Reading the mutations in a minibinder against an SGNH hydrolase-type esterase domain-containing protein

Our target is an SGNH hydrolase-type esterase domain-containing protein: MKKNSLNIFFTGFILIIFLLNKESIAQTVTWDSTYRPAKYKEITEEFNVDKRSKKDFVFLGNSITAGGNWAKLLNLPNAKNRGISGDITFGVLDRLDEVISGRPAKIFILIGINDISRNIPDSIILRNYKTIISKISKGSKRTKIYFYTLLPVNSEFNKFKNHYNKDEHILWLNEQIRNFKGRQLTVIDLYPRFIDGANHLRADLTKDGLHLNDGGYKIWSDFLKDKGYLK

Our starting binder is: NRGGLSDEELEELEEEQMERQKKRQRKKIKKLQRELKALEKIFEEGVKEDPGVSKGYVKLMRALFEEAKEFLEELLKKV

In silico complex, binder last:
Amino acid sequence: MKKNSLNIFFTGFILIIFLLNKESIAQTVTWDSTYRPAKYKEITEEFNVDKRSKKDFVFLGNSITAGGNWAKLLNLPNAKNRGISGDITFGVLDRLDEVISGRPAKIFILIGINDISRNIPDSIILRNYKTIISKISKGSKRTKIYFYTLLPVNSEFNKFKNHYNKDEHILWLNEQIRNFKGRQLTVIDLYPRFIDGANHLRADLTKDGLHLNDGGYKIWSDFLKDKGYLK
Amino acid sequence: NRGGLSDEELEELEEEQMERQKKRQRKKIKKLQRELKALEKIFEEGVKEDPGVSKGYVKLMRALFEEAKEFLEELLKKV
């Protein structure tokens, strides 16, 4: 075989290997399971030294969870905020042991919009949801798990362009969430309470098309009270 | 609000980190595009210097190079 014929077949072989590995290549260059918010370590250290009780209702998620004064909104002094701005399902998994260690009465989970905005594939997000539920169920057999559907977003605002226009991902994940089943698990279909006729987060409930204003948190807290999820 | 930072400050940090992450991801994709172009150049030089190579194989490989280029362009659009 001539040297130039060997180069032709070597380069062709390398190209074929590249194409056979397209899915793996896409994963390694388009999303990052190791991302954590800038204050993740600092905030998790604060959580670790916080007091825990079996009576606690823990609210677990990202900035949308962090922004709620749950104790005041729900008139519930044992409502504990475990939201971290920017957090993703991988970050929730890494800090889940702290939440489980308290064996809380209830855990309310809203997470995934930052995963979507960071191009984490829907199937990976769904796998992480199932892992979160499984770890809680195995680690605290009496804890009631309340899993929210994701909220809509509103692209008529302009501050969070990486979060807007992701409806196909939100809707697909919400359909999977609605089908979740488990002895300790209750699905809370939050999404319909926040959507307008244009499939957007209602503009009167948001300050920026992603985060809720006071009106939005009131609708959420009233819904929890009215449906008896706090009993 | 937690840890001494306002909700707005935490959101700004999150956006900065996301932009840096996406910039790194675009850079990785662009590196793969350059490596693919370099591979294609070596392939085409080999074809020029070996007229006995199968024309069918060369035609197939050229189509696969175009598929690989299109794949990387589509990834770059996603990030």
């Amino acid at each position: 075989m001539k040297k130039n014929s060997l180069n032709i077949f070597f380069t062709g072989f390398i190209l074929i290997i590249f194409l056979l590995n397209k899915e793996s290549i896409a994963q390694t260059v388009t999303w990052d399971s190791t991302y954590r918010p800038a204050k993740y370590k600092e905030i998790t250290e604060e959580f670790n030294v916080d007091k825990r009780s079996k009576k606690d209702f823990v609210f677990l998620g990202n900035s949308i969870t962090a922004g709620g004064n749950w104790a005041k909104l729900l008139n519930l002094p044992n409502a504990k905020n475990r939201g971290i701005s920017g957090d993703i399902t991988f970050g929730v998994l890494d800090r889940l042991d702290e939440v489980i260690s308290g064996r809380p009465a209830k855990i309310f989970i809203l997470i995934g919009i930052n995963d979507i905005s960071r191009n984490i594939p829907d199937s990976i997000i769904l796998r992480n949801y199932k892992t979160i539920i499984s770890k809680i169920s195995k680690g605290s057999k009496r804890t009631k798990i309340y899993f929210y559907t994701l909220l809509p977003v509103n692209s008529e605002f302009n501050k969070f362009k990486n979060h807007y226009n992701k409806d196909e991902h939100i809707l697909w994940l919400n359909e999977q969430i609605r089908n979740f089943k488990g002895r300790q698990l209750t699905v809370i279909d939050l999404y319909p309470r926040f959507i307008d006729g244009a499939n957007h987060l209602r503009a009167d409930l948001t300050k920026d098309g992603l985060h809720l204003n006071d009106g939005g948190y009131k609708i959420w807290s009233d819904f929890l009270k009215d449906k008896g999820y706090l009993k | 609000n937690r840890g001494g930072l306002s909700d707005e400050e935490l959101e700004e940090l999150e956006e900065e980190q996301m932009e840096r992450q996406k910039k790194r991801q675009r850079k990785k994709i662009k590196k793969l595009q350059r490596e693919l172009k370099a591979l294609e150049k070596i392939f085409e030089e080999g074809v020029k210097e070996d007229p006995g190579v199968s024309k069918g194989y060369v035609k197939l490989m050229r189509a696969l190079f175009e598929e690989a280029k299109e794949f990387l362009e589509e990834l770059l659009k996603k990030v």

Every structure and outcome here is a computed prediction, not a laboratory measurement.

1. We begin with K77R, at a second-helix lysine with no steady target contact. The predicted interface is likely as good as that of the starting design, which remains the running best. Arginine keeps the charge and finds no lasting partner either.

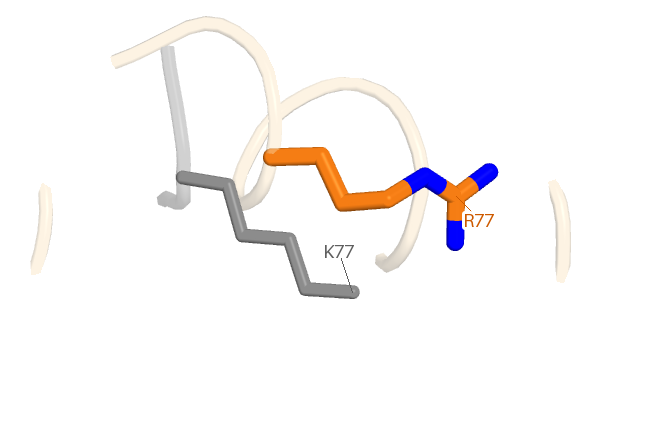
K77R, with no target residue in range; close-ups show old side chains gray, new ones orange and target residues blue. Here and below, any dashes link polar atoms that lie close in one sampled model; the description keeps to bonds found in a majority of the models.

2. Next come E19N, K77R and K78Q. Binder E19, in the first helix, hydrogen-bonds to target N162, K77 is free, and K78's backbone bonds to target N119. The predicted effect on binding is favorable, making this the running best. Both bonds survive, and binder E15 gains a bond to target N162's backbone. K77R did nothing alone, so the other mutations probably matter, though we cannot separate them.

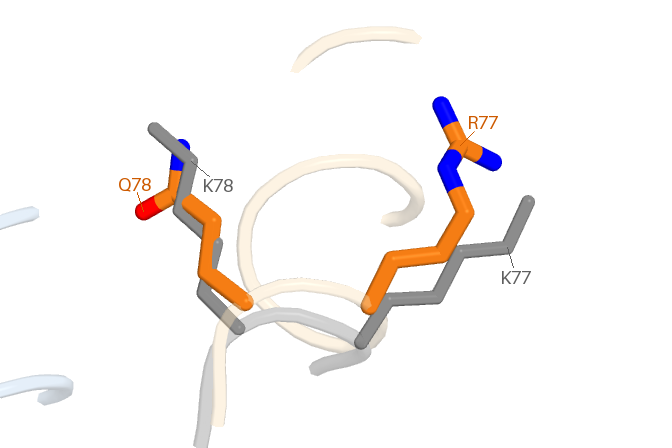
K78Q and K77R, with no target residue near enough to draw.

3. E8D shortens a first-helix glutamate that forms a salt bridge with target K159. With it in place, predicted affinity is essentially unchanged, so we keep E8. Aspartate only grazes the lysine, apparently at little cost in this design.

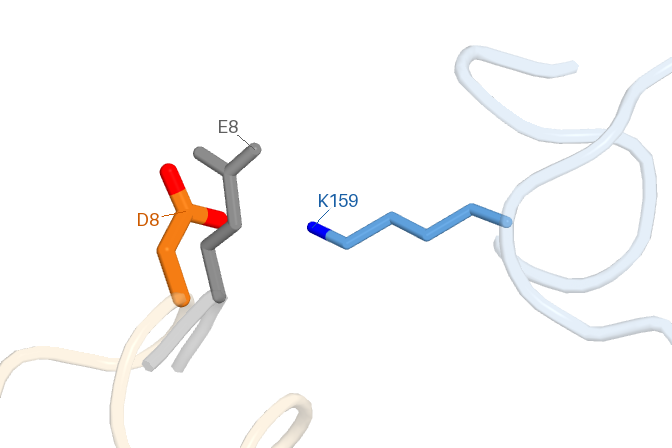
E8D beside target K159.

4. E67Y replaces a second-helix residue that lies against target L19 and pairs with target K22. My read of the prediction is no real difference, and E67 stays. Tyrosine touches both residues, perhaps making up in surface what it loses in charge.

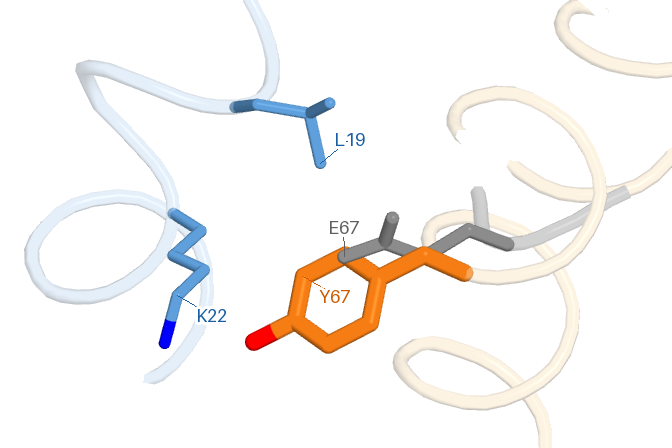
E67Y with target L19 and K22.

5. Now take E15K, K30E and G46A, along the first helix. Binder E15 touches target F160 and hydrogen-bonds to N162 and H163, K30 is free, and G46 brushes target N4 and I8. Against the running best, predicted binding is far worse. A46 meets target I8 and E30 stays free, but K15 loses every steady contact. I suspect that reversal most, since lysine cannot accept hydrogen bonds as glutamate does.

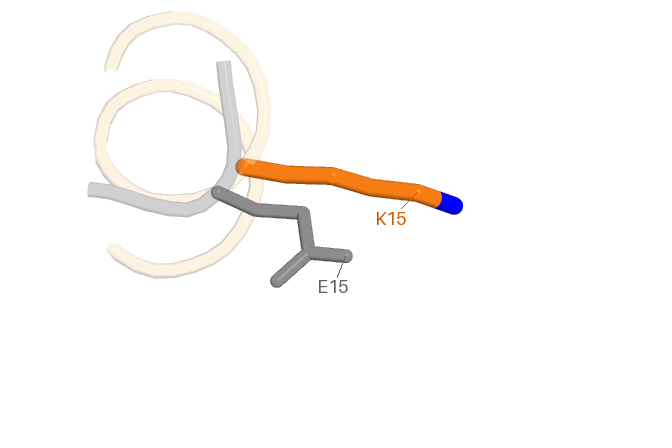
E15K, with the old binder laid onto the new pose and no target residue in range.

6. Consider L5A, E14F and L36M. Binder L5 and L36 only skim target K39 and L15, respectively, while E14 hydrogen-bonds to target Y35 and A38's backbone. This variant is predicted to bind worse. A5 changes little, M36 reaches target L15 and F18, and F14 sits among target Y35, R118 and H163. But E14's bonds vanish and binder E15 loosens from target N162, so added bulk may be a poor exchange for polar contacts.

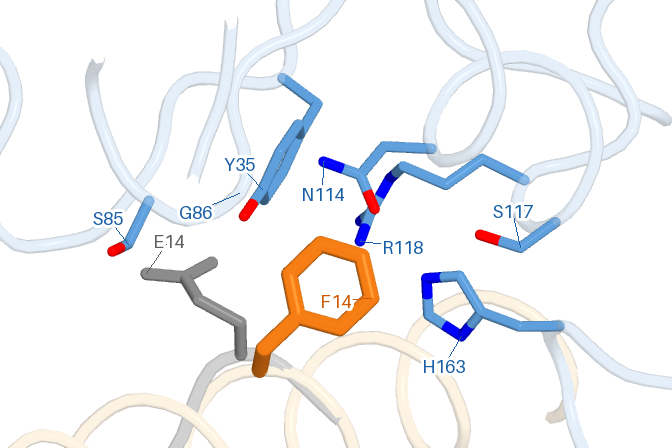
E14F among target Y35, G86, N114, R118 and H163.

7. Here are R2E, L39A and D50E. Binder R2 has only glancing contacts, L39 rests on target T11, I14 and L15, and D50, between the helices, hydrogen-bonds to target S5. The modelled interface is likely worse than the running best's. E2 is free and E50 keeps the bond, but A39 scarcely reaches target T11. Lost hydrophobic packing is a plausible cause.

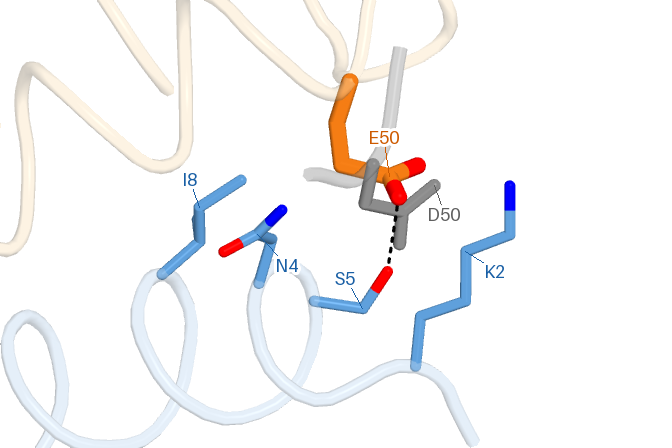
D50E near target K2, N4, S5 and I8.

8. L72W enlarges a second-helix leucine touching target F18. The predicted effect is neutral, so L72 stays. Tryptophan adds target I25 and A26, but binder F71 loses target F18, and the changes may cancel.

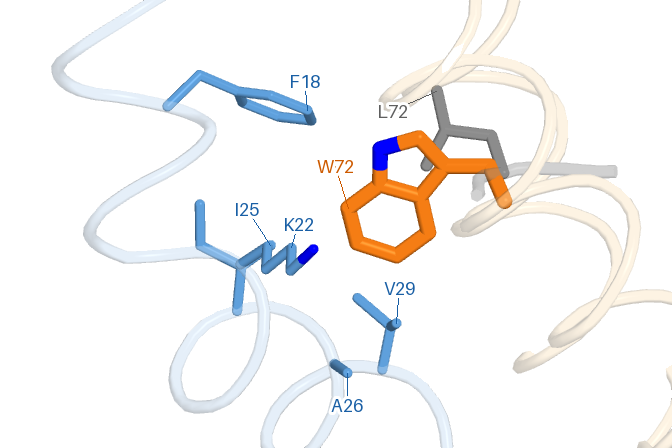
L72W with target F18, K22, I25, A26 and V29.

9. We turn to Q25I, F43T and E49K. Binder Q25 touches target V29 and bonds to T30's backbone, F43 covers target I8 and T11, and E49 meets target N4. With these in the sequence, expected affinity is lower. I25 retains only target V29, T43 hardly reaches T11, and K49 is free. Each gives something up, so any could contribute.

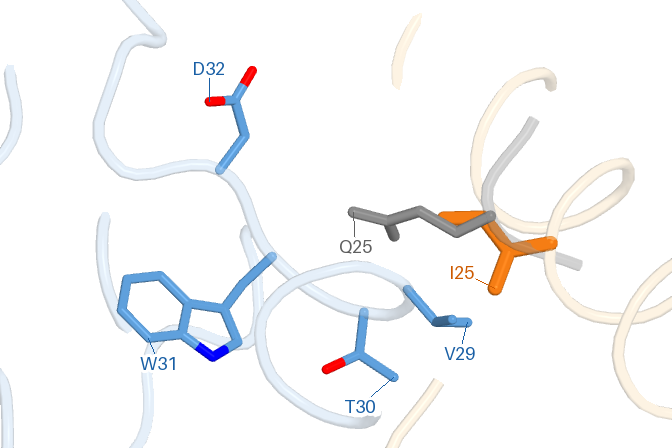
Q25I beside target V29, T30, W31 and D32.

10. E15M, F43M and E49A alter the binder's contacts with target F160, N162 and H163, with I8 and T11, and with N4, respectively. I read the prediction as a probable loss in affinity. A49 keeps its contact, M43 loses target I8, and M15 lies against target K159 and F160 without hydrogen bonds. Nonpolar contact seems an inadequate substitute there, although position 43 may share the blame.

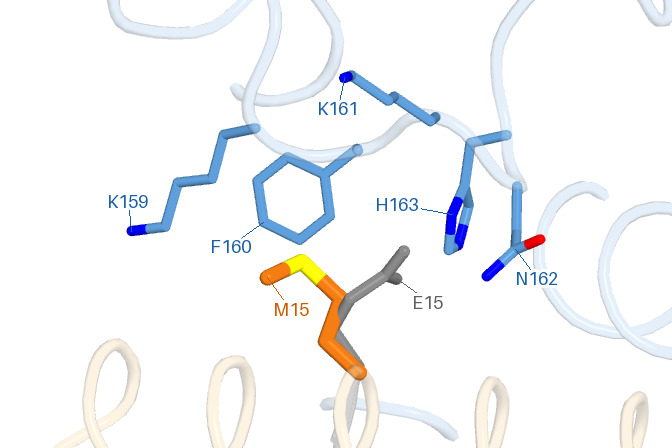
E15M along the target loop from K159 to H163.

11. Next are N19H, K22E and K28Y. Binder N19 bonds to target N162, and K28 touches target V29. Binder K22 bonds to target S117 and N162, close to the like-charged K166. Predicted binding is equivalent, and the running best stands. H19 and Y28 keep their partners, while E22 bonds to target N119 and N162 and pairs with K166. Binder E15 loses a bond to target N162, possibly offsetting that gain.

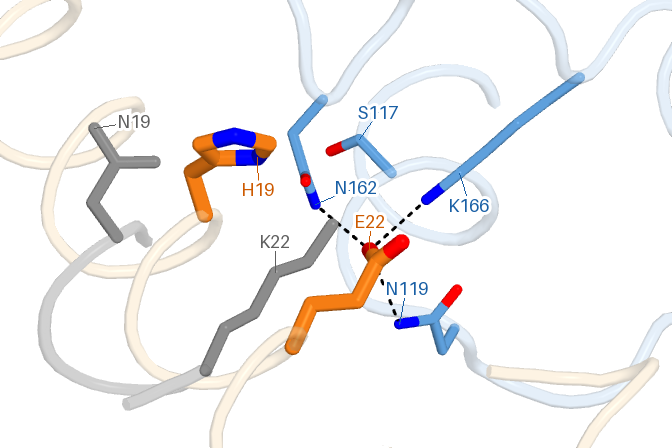
K22E and N19H with target S117, N119, N162 and K166.

12. Now combine E8D, E15Q and F65K. Binder E8 pairs with target K159, E15 bonds to target N162 and H163, and F65 touches target L15. The variant probably binds worse, according to the prediction. D8 loses its salt bridge, Q15 bonds to target K159's backbone instead, and K65 only brushes target L15. E8D alone was tolerated, which points toward the shifted bonds or the charge placed beside a hydrophobic helix.

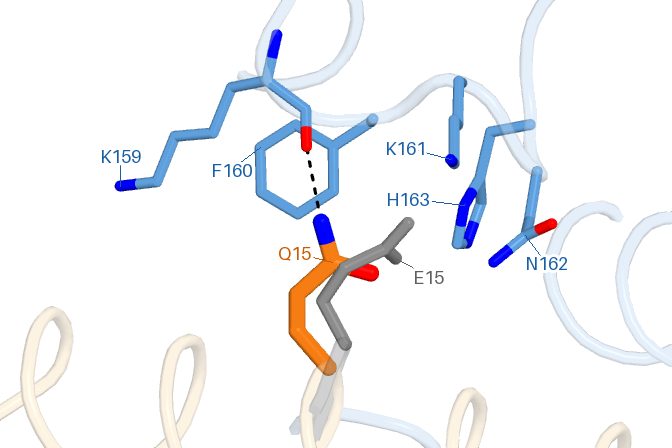
E15Q with target K159, F160, K161, N162 and H163.

13. L64I changes a second-helix leucine resting on target L15 and L19. The predicted interface is far worse than the running best's. Isoleucine keeps both contacts, and only binder E67's contact with target L19 goes. Branching close to the backbone may suit this helix poorly, but the contacts do not explain so large a drop.

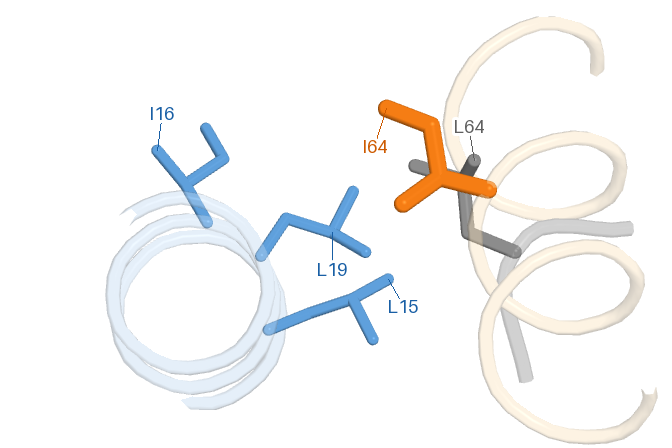
L64I facing target L15, I16 and L19.

14. K22S shortens the binder lysine that bonds to target S117 and N162 near K166. Its predicted effect is favorable, and it joins the running best. Serine bonds to target N119 and N162, while binder R2 gains a salt bridge to target E42. Relieving repulsion may help, but the K22E combination did that without a net gain, so small size may matter too.

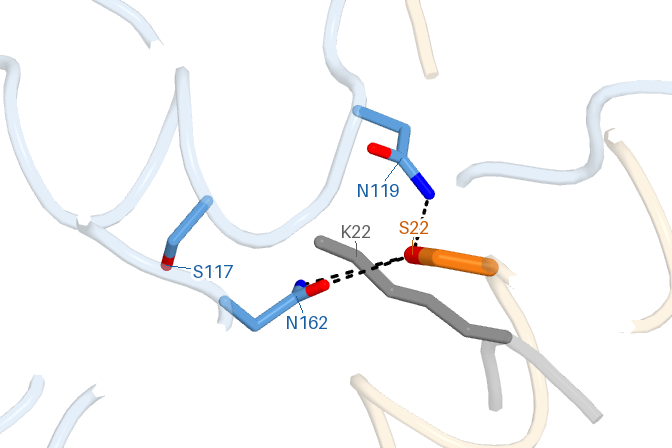
K22S with target S117, N119 and N162.

15. Consider R2L, E15N and N19E. Binder R2 pairs with target E42 and E46, E15 bonds along target K161 to H163, and N19 touches target N162. With all three present, predicted affinity is about unchanged, and none is kept. L2 is free, E19 touches target K161 and N162, and N15 retains bonds to N162 and H163. Preserving those bonds may be why asparagine is tolerated.

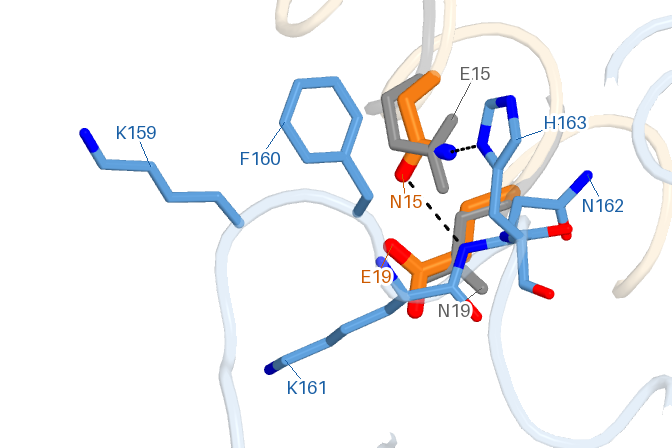
E15N and N19E along target K159 to H163.

16. Take G46K, L75W and Q78I. Binder G46 skims target N4 and I8, L75 touches target I25, A26 and V29, and Q78 touches V29 and bonds to target N119's backbone. My reading is a large predicted loss in affinity. K46 meets target N7 and I8, W75 gains no partners, and I78 touches target N119 and P121 without the bond. Crowding is possible, but no single cause is isolated.

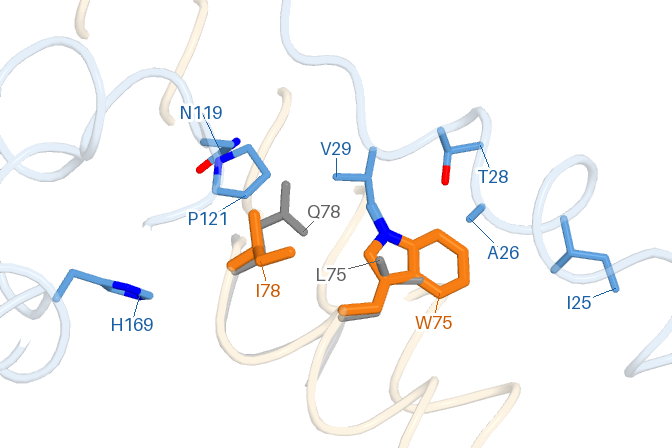
Q78I and L75W near target I25, A26, V29, N119 and P121.

17. N19E alone replaces the binder asparagine touching target N162. Against the running best, predicted binding is far worse. Glutamate only grazes target K161 and N162, and binder S22 loses its bond to target N119. Since N19E was tolerated in a combination including E15N, acids at both 15 and 19 may repel each other, one helical turn apart.

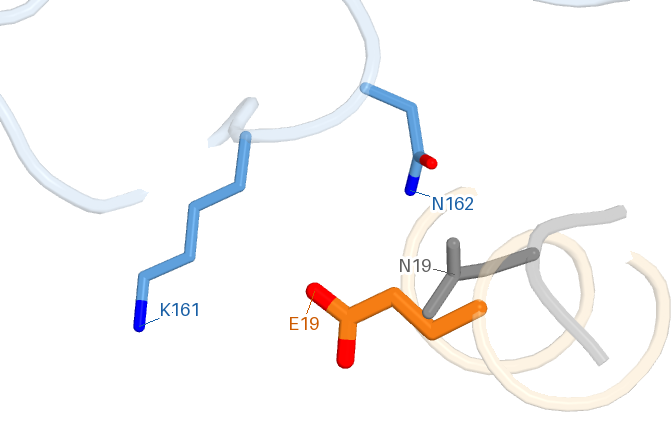
N19E beside target K161 and N162.

18. We revisit E8D, with binder E8 still paired to target K159. This variant is predicted to bind worse. Aspartate has no steady contact, and binder R2 loses target E42. The shorter reach may matter more in this background, since the same mutation was neutral earlier.

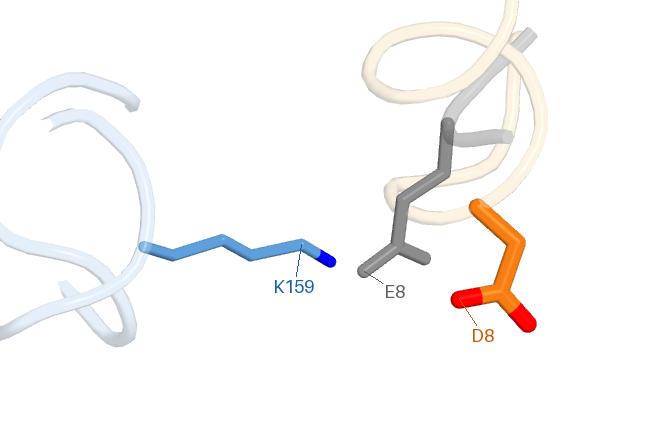
E8D near target K159.

The overall best carries E19N, K22S, K77R and K78Q, and is predicted to bind far better than the start: NRGGLSDEELEELEEEQMNRQSKRQRKKIKKLQRELKALEKIFEEGVKEDPGVSKGYVKLMRALFEEAKEFLEELLRQV

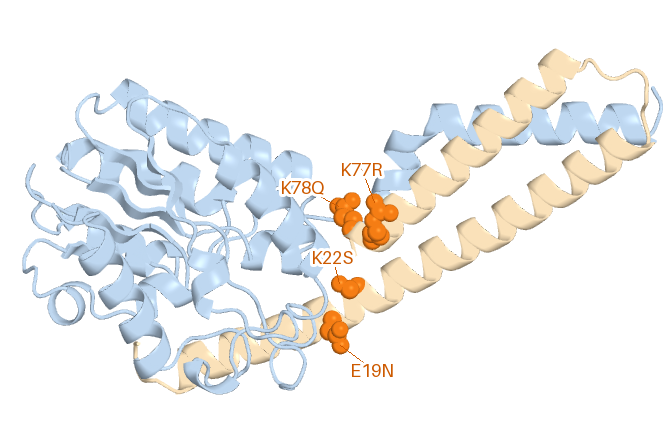
The final complex, target pale blue and binder pale orange, with changed side chains as orange spheres.

So what does this target want? Along its N-terminal helix, the predictions favor a hydrophobic binder face: L39, F43, L64 and F65, continued by F71, L72 and L75. Isoleucine at 64 is strongly disfavored even alone. Combinations that shrink 39 or 43, or put a charge at 65, also fare worse, and larger aromatics at 67 or 72 add nothing.

Around target K159 to H163 and N119, the predictions favor well-placed polar groups: a hydrogen-bond acceptor such as glutamate at binder 15, neutral asparagine at 19, small serine at 22, and glutamate at 8, long enough to reach target K159. They argue against lysine or methionine at 15, though these appear only in combinations, and against an acid at 19 while E15 remains.